Side-chain swaps in a nanobody against ribosomal protein bS6

The target is small ribosomal subunit protein bS6 from Alphaproteobacteria: MPLYEHVFISRQDLSNAQAESLVEHFGSVLADNGGKVVDSEYWGLKTMAYKINKNRKGHYAFLKTDAPAPAVQEMERLMRLHDDVMRVMTIKVDEHPEGPSIQMQKREERDNRRERR

The starting binder is a nanobody, numbered sequentially along its chain: DVQLVESGGGLVQPGGSLRLSCAASGRPIGLRDLGWFRQAPGKEREFVVAINFLDGTKDAVSLEGRFTISRDNAKNTVYLQINSLRPEDTAVYYCASREISPEEISEDPEDYDYWGQGTLVTVSS

Predicted starting complex, target first:
Amino acid sequence: MPLYEHVFISRQDLSNAQAESLVEHFGSVLADNGGKVVDSEYWGLKTMAYKINKNRKGHYAFLKTDAPAPAVQEMERLMRLHDDVMRVMTIKVDEHPEGPSIQMQKREERDNRRERR
Amino acid sequence: DVQLVESGGGLVQPGGSLRLSCAASGRPIGLRDLGWFRQAPGKEREFVVAINFLDGTKDAVSLEGRFTISRDNAKNTVYLQINSLRPEDTAVYYCASREISPEEISEDPEDYDYWGQGTLVTVSS
């Protein structure tokens, strides 16, 4: 099946737990439509370089998927209709790289510094 | 891997305009931050302009808004529009790509992991 990467951004006034629940929710949508989430990451609440709908922050989420195009299209359709989702981006890829994204590596470095205080 | 190939360089007159293209392959640019840098002979590589995956842009203030980046994700291509060309704009121009960064549009060449070979722009004096 085709491979995809997705980033979606949710509105800043969600809790971290609510934003993480959206990742699980959309993963279930993909699975119900015949796809598979190979891996997912929640990148956290980030101050953005410019505003989306007057929001200066957004919760970033990342999905690596293996799915037929109709499953991806349905997940994207529901993401764009969701009141809490501000932006959705999808690319088709030839492979999923191993290991965590650079965004997760930055988050781990921050958390490690806080624990070592 | 992302491969980048610049084109469109050449000899131009002062006051002229030029559009550079950067064709990407290997991975789609839709989830990449992209930038243009340049290097004049004997100088360090300098930041020109960048665009993030949300189409936010940042340009070098010293270039007075004469340089505009755009992208076409469907063609997997990045563009640099150069207006009001001056002799000091003579340089090799490089297209570069990095992982998306929500917090900033980077001016630092060390933040970019893939680079094109460059295209020479010469502005006659």
């Amino acid at each position: 099946m085709p491979l995809y990467e997705h980033v979606f951004i949710s509105r800043q006034d969600l809790s971290n737990a609510q934003a993480e629940s959206l990742v699980e929710h959309f993963g279930s949508v993909l699975a119900d439509n015949g796809g598979k989430v190979v891996d997912s990451e929640y990148w956290g609440l980030k101050t953005m370089a410019y505003k989306i709908n007057k929001n200066r922050k957004g919760h970033y989420a990342f999905l690596k998927t293996d799915a037929p195009a109709p499953a991806v299209q349905e997940m994207e359709r529901l993401m764009r209709l969701h009141d809490d989702v501000m932006r959705v981006m999808t690319i088709k890829v030839d492979e999923h790289p191993e290991g965590p994204s650079i965004q997760m590596q930055k988050r781990e470095e921050r958390d490690n510094r806080r624990e070592r205080r | 891997d992302v491969q980048l190939v610049e084109s469109g360089g050449g000899l131009v007159q002062p006051g002229g305009s030029l559009r550079l293209s950067c064709a990407a392959s290997g991975r789609p640019i839709g989830l990449r931050d992209l930038g243009w840098f340049r290097q004049a002979p004997g100088k360090e590589r300098e930041f020109v302009v960048a665009i993030n995956f949300l189409d936010g842009t940042k340009d070098a203030v010293s270039l007075e808004g004469r340089f505009t980046i755009s992208r076409d994700n469907a063609k997997n291509t990045v563009y640099l529009q150069i207006n009001s060309l001056r002799p000091e704009d003579t340089a090799v121009y490089y297209c570069a790509s990095r992982e998306i960064s929500p917090e900033e549009i980077s001016e630092d060449p060390e933040d970019y992991d893939y680079w094109g070979q460059g295209t020479l722009v010469t502005v006659s004096s």

Every structure and binding outcome here comes from prediction rather than measurement.

The first mutant is R32F, at a CDR1 arginine that has no steady contact with the target. The predicted result is a large loss in affinity, and the starting design remains the current lead. The mutant cannot be placed reliably on the target, and the contacts do not explain why.

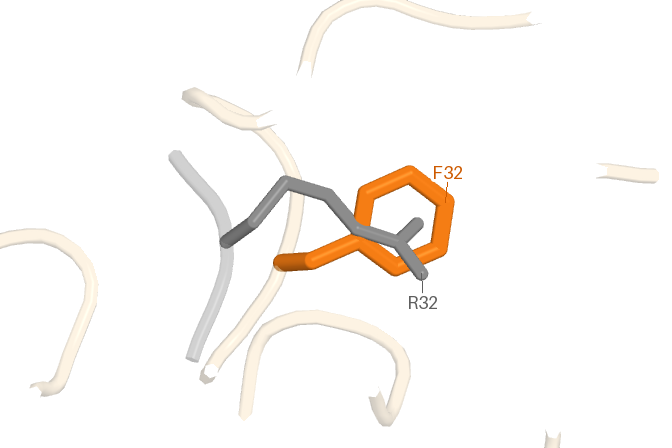
R32F, with the old side chain gray and the new one orange; target residues, blue in the close-ups, are too distant to appear here. Throughout, dashed lines are the polar contacts of just the one model drawn; some don't hold up in repeat predictions, and the text doesn't count them.

In G26E+P28R+L54W+E99H, binder G26 starts out grazing target D94, while P28 rests on target I91 and E99 on target I102. Binder L54 lies against target I9, Y50 and R87, with a backbone hydrogen bond to Y50. Modelled against the target, this mutant shows a large loss in affinity. No dependable binding geometry emerges. Larger side chains may crowd the interface, but no single swap can be blamed.

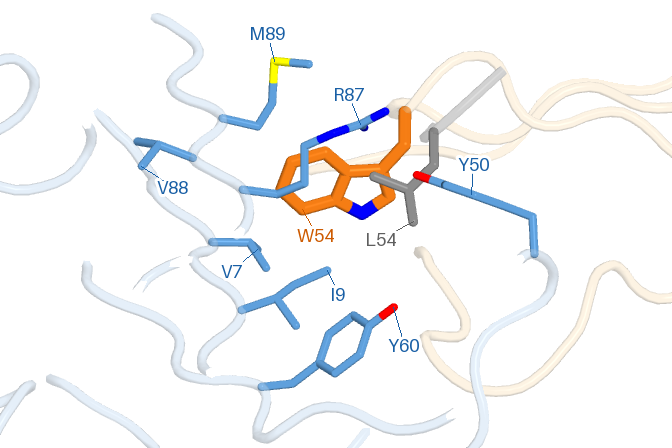
L54W, with target residues including I9, Y50, Y60 and R87.

R27N+G30D+I100Y alters CDR1 and CDR3. Binder R27 forms a salt bridge with target E5, G30 brushes target I91, and I100 sits against target W43 with a backbone hydrogen bond to target Q103. The mutant is predicted to bind far more weakly than the current lead. Its position on the target is unresolved. Plausible costs include the lost charge pair, a carboxylate beside a hydrophobic side chain and the bulk of tyrosine.

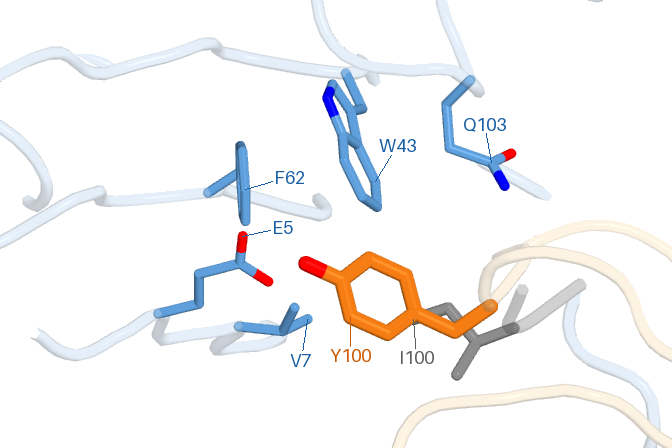
I100Y, with target E5, V7, W43, F62 and Q103.

E104I replaces a CDR3 glutamate that lightly touches target A49. The prediction is a worse binder. Isoleucine finds no steady partner in this setting, and so faint an original contact does little to explain the loss.

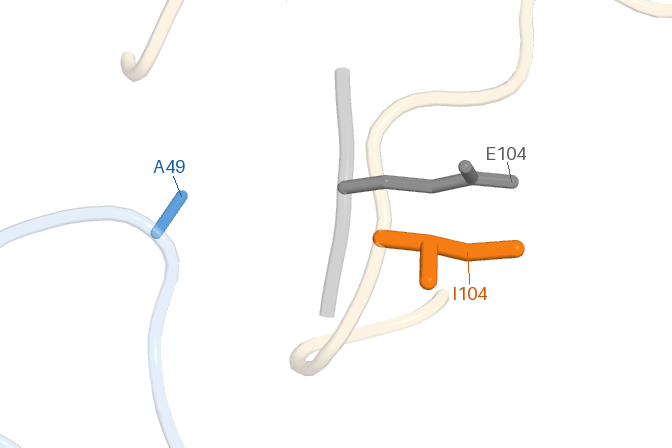
E104I beside target A49.

L31Y changes a CDR1 leucine nestled among target strand residues E5, V7, M89 and I91. The binder bearing it is predicted to engage the target far less tightly than the current lead does. The model finds no convincing placement, which suggests that a patch suited to leucine cannot accommodate a longer, rigid ring with a polar tip.

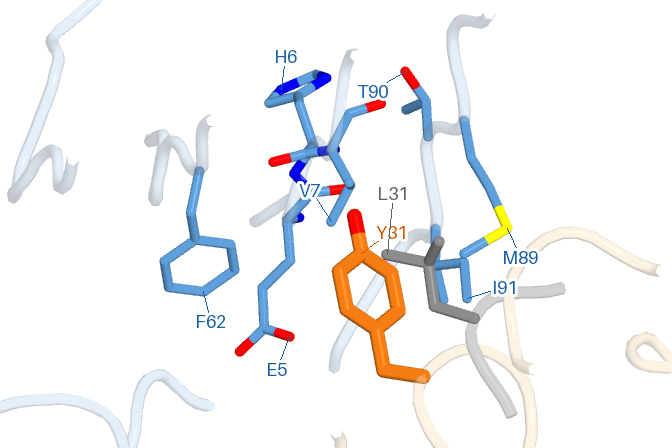
L31Y, with target residues including E5, V7, M89 and I91.

L54F+R98K+E103Y replaces the leucine lying against target I9, Y50 and R87, an arginine near the like charge of target K106, and a glutamate salt-bridged to target K46. This mutant is expected to bind far less avidly than the current lead. Its bound arrangement is uncertain. The ring at binder position 54 may fit poorly, or tyrosine may be a poor substitute for the glutamate, but the effects cannot be separated.

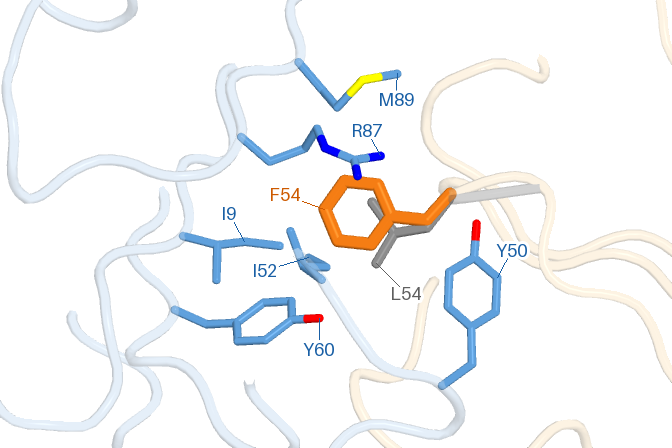
L54F, laid onto the earlier design's pose, with target residues including I9, Y50, I52 and R87.

I105N swaps a CDR3 isoleucine that leans on target A49. The expected outcome is a loss in affinity. No reliable complex is predicted; a polar amide presumably makes a poorer neighbour for the alanine's methyl group than a hydrocarbon side chain does.

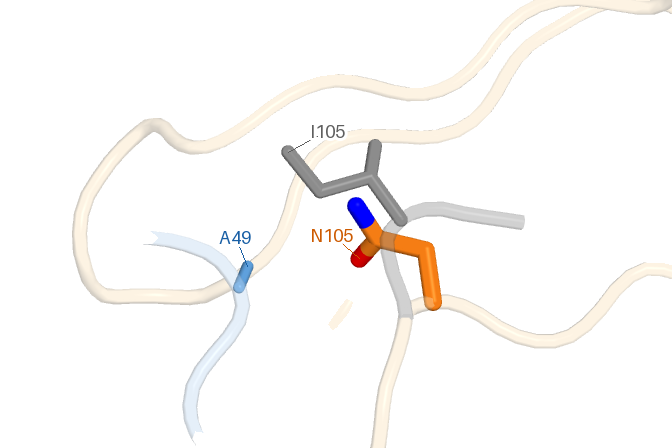
I105N beside target A49.

G30N adds a side chain to the CDR1 glycine that skims target I91. Assessed against the target, the mutant shows a large computed loss in affinity, so the starting design is still the current lead. The mutant has no well-defined placement. Glycine needs little room and permits unusual backbone angles, and the loop may depend on either property.

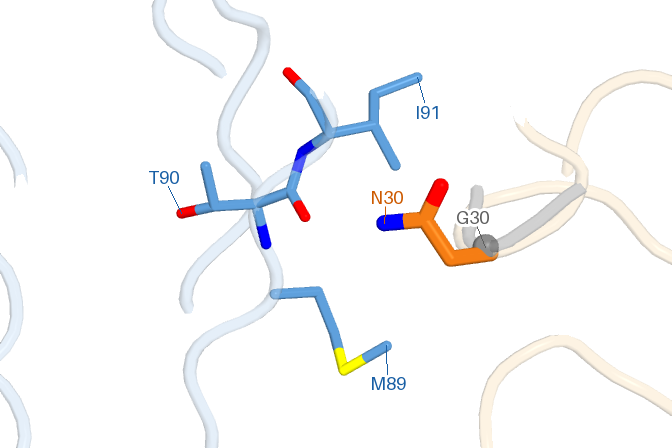
G30N, laid onto the earlier design's pose, with target M89, T90 and I91.

I100M changes the CDR3 isoleucine that contacts target W43 and makes a backbone hydrogen bond to target Q103. The mutant is predicted to bind more strongly than the current lead, and it takes over that role. Methionine keeps both interactions and also reaches target V7 and Y60, although binder L31 loses touch with target E5. Its flexible, unbranched chain probably follows this largely aromatic surface better than isoleucine can.

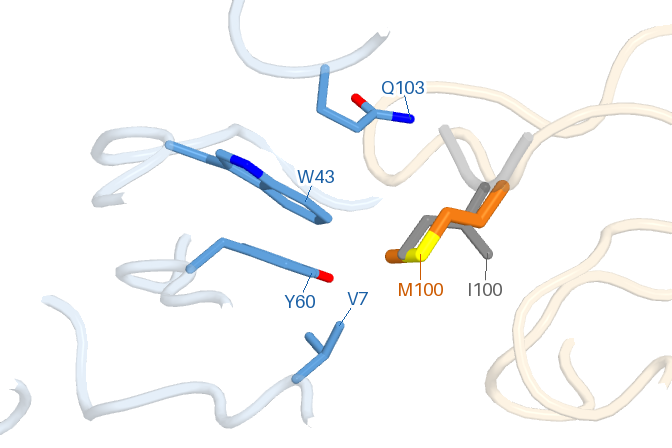
I100M, with target V7, W43, Y60 and Q103.

F53W, made with M100 in place, enlarges a CDR2 ring that rests on target Y60 and M89. The prediction is a worse binder. Tryptophan keeps those partners and adds target V7 and I9, but binder L54 parts from target M89, binder M100 parts from target V7, and binder P102 loses its backbone hydrogen bond with target A49. The larger ring seems to win its contacts at its neighbours' expense.

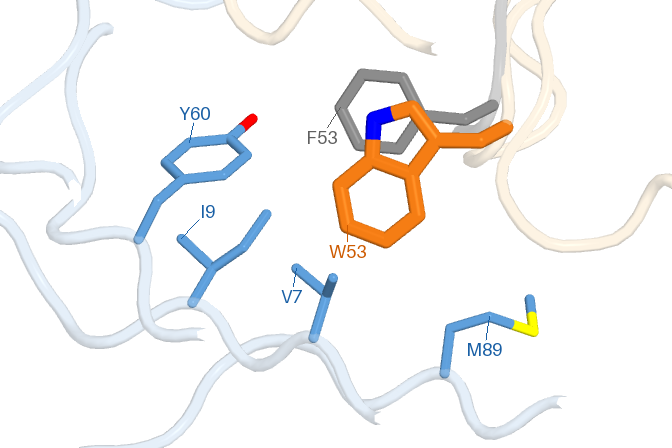
F53W, with target V7, I9, Y60 and M89.

In L54I+D55M+E103M, the outgoing leucine contacts target I9, Y50 and M89, the aspartate grazes target Y50, and the glutamate pairs with target K46. The binder bearing these swaps is modelled as engaging the target far less tightly than the current lead does. It cannot be positioned with confidence. Branching next to the backbone at position 54 could be responsible, as could the removal of two negative charges.

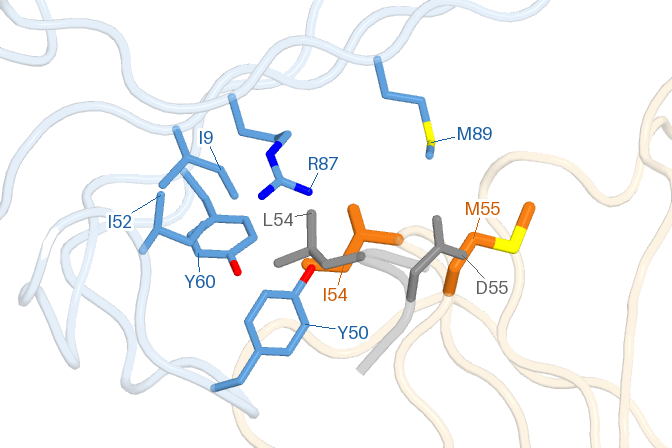
L54I and D55M, with target residues including I9, Y50, R87 and M89.

G30D+L54Y+G56S+I105L replaces the same leucine, together with binder G30 and G56, which brush target I91 and Y50 respectively, and binder I105, which meets target A49. The mutant is expected to bind far less avidly than the current lead. No trustworthy complex results. The outcome fits the earlier losses involving positions 30 and 54 and may reflect crowding, though it isolates neither site.

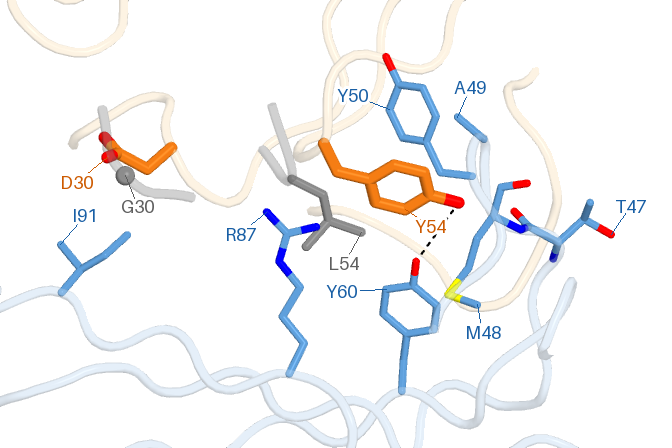
L54Y and G30D, with target residues including A49, Y50, R87 and I91.

R32Q+M100I+S101T returns position 100 to isoleucine, removing the methionine that spans target V7, W43 and Y60. Binder R32 and S101 have no steady partners. The predicted result is a large loss in affinity. Isoleucine touches target V7 and W43 but misses Y60, threonine just reaches target Q103, and glutamine remains unengaged. Binder L31 loses target V7 and M89, and binder L54 also loses M89. This loosening of the hydrophobic contacts apparently outweighs new links from binder F53 to target V7 and binder D113 to target K106.

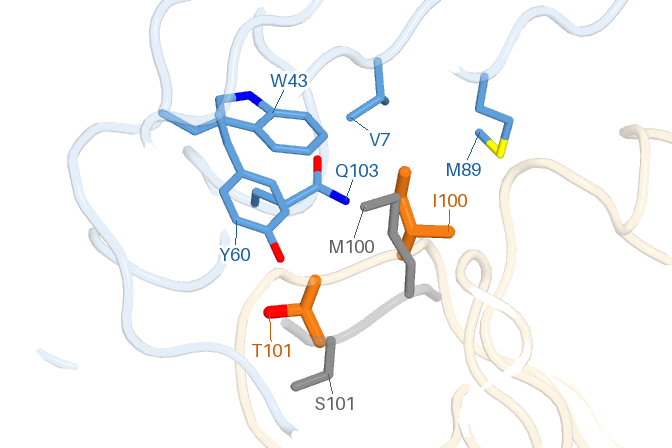
M100I and S101T, with target V7, W43, Y60, M89 and Q103.

R98Q+E99P+S101E changes the residues around binder M100. Of the three, only E99 has a steady contact in the current lead, with target I102. Modelled against the target, the mutant shows a large gain in affinity, and all three swaps are carried forward. Binder E101 forms a salt bridge with target R110, P99 keeps the contact with I102, and Q98 grazes target K106 and R110. Binder E103 trades its salt bridge with target K46 for a hydrogen bond to the backbone of target T47. Binder L31 regains target E5, while L54 loses its hydrogen bond to target Y50. Moving an acid toward this basic helix and removing a nearby arginine probably improves the charge match, and proline may stiffen the loop, but the credit belongs to the set.

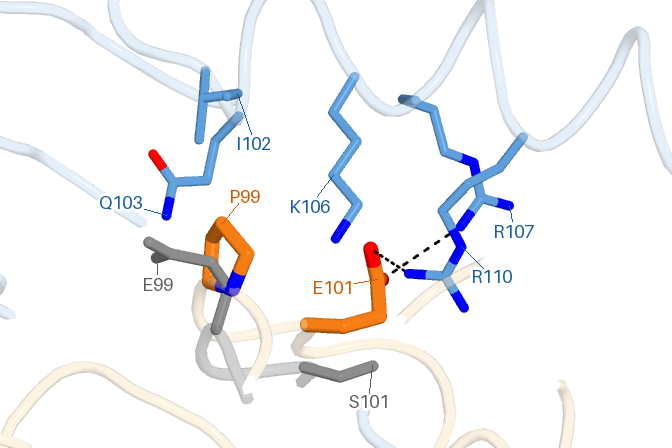
E99P and S101E, with target I102, Q103, K106, R107 and R110.

R32F is now made on this background, where the arginine still lacks a steady partner. The mutant is expected to show stronger binding than the current lead, and the swap is kept. Phenylalanine settles against target I102. Binder P99 gains target Q103 and binder D113 forms a salt bridge with target K106, while L31 again loses target E5. The same swap is strongly disfavored in the starting design, so the intervening CDR3 changes probably create a setting in which the ring can meet the helix.

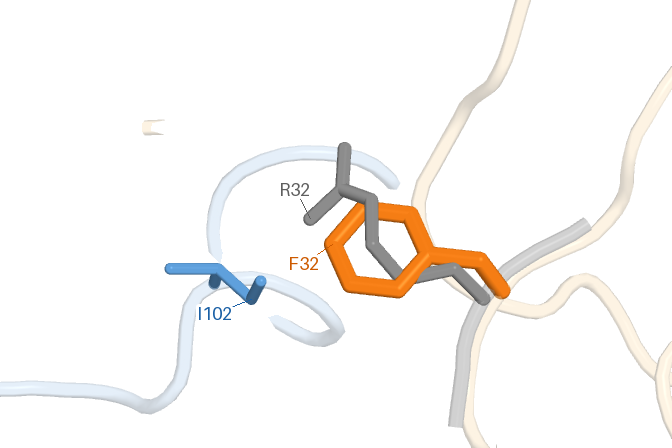
R32F beside target I102.

In P28N+N52D+D55G+E104I, binder P28 starts against target I91, N52 brushes target Y50, D55 has no steady contact, and E104 by now forms a salt bridge with target R114. The prediction is a better binder, which becomes the current lead. Binder D52 lies against target Y50 and hydrogen-bonds to it, N28 keeps the I91 contact, G55 stays free, and I104 skims target A49 and R110. Binder F53 gains target V7 as M100 loses it, L54 loses target I52, and R27 gives up its salt bridge with target E5. A carboxylate is a good acceptor for a tyrosine hydroxyl, which may explain the gain, but no swap is isolated. E104I, unfavorable alone earlier, may help here or merely be tolerated.

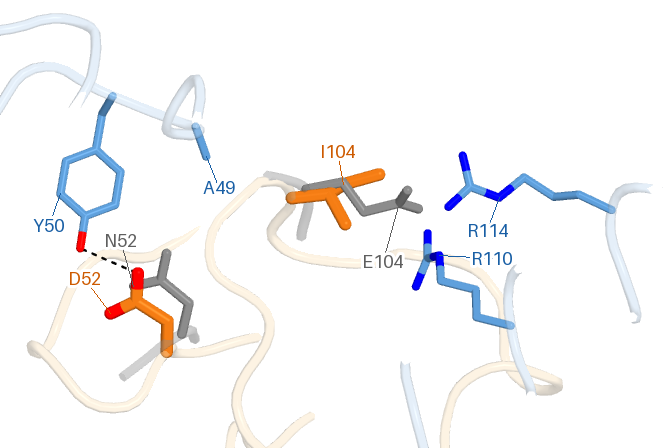
E104I and N52D, with target A49, Y50, R110 and R114.

The best design overall carries P28N+R32F+N52D+D55G+R98Q+E99P+I100M+S101E+E104I. Its interface is modelled with confidence, and it is predicted to bind far better than the starting design.

Its sequence is: DVQLVESGGGLVQPGGSLRLSCAASGRNIGLFDLGWFRQAPGKEREFVVAIDFLGGTKDAVSLEGRFTISRDNAKNTVYLQINSLRPEDTAVYYCASQPMEPEIISEDPEDYDYWGQGTLVTVSS

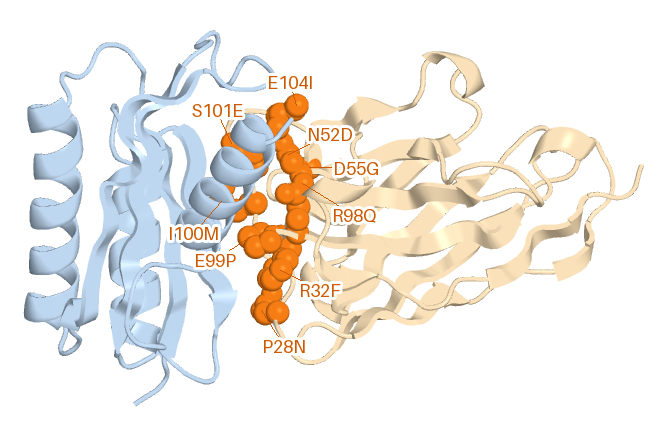
The whole final complex, with the target pale blue, the binder pale orange and the side chains that differ from the start as orange spheres.

The predictions favor a binder that covers the target's strands with closely fitted hydrophobic side chains: leucine at 31 against target V7, M89 and I91, phenylalanine at 53 against target V7, Y60 and M89, and methionine at 100 against target W43 and Y60. Nearby, binder D52 and I105 meet target Y50, L54 meets target R87, and P102 and E103 meet target K46.

Along the target's helix, they favor nonpolar cover for I102, supplied by binder P99 and, once CDR3 suits it, F32. The basic residues that follow call for acidic partners. In the best design, binder D113 pairs with target K106, D111 with target R110 and R113, and D108 and E110 with target R117, while the earlier bridge from binder E101 is no longer evident.

The predictions disfavor larger rings at binder positions 31 and 53, asparagine at 105 and replacement of G30. Every mutant that replaces L54 also fares badly, though always alongside other swaps. Extra bulk on the strands is best avoided, whereas a swap at the edge of the interface can merit another test once its neighbours have changed.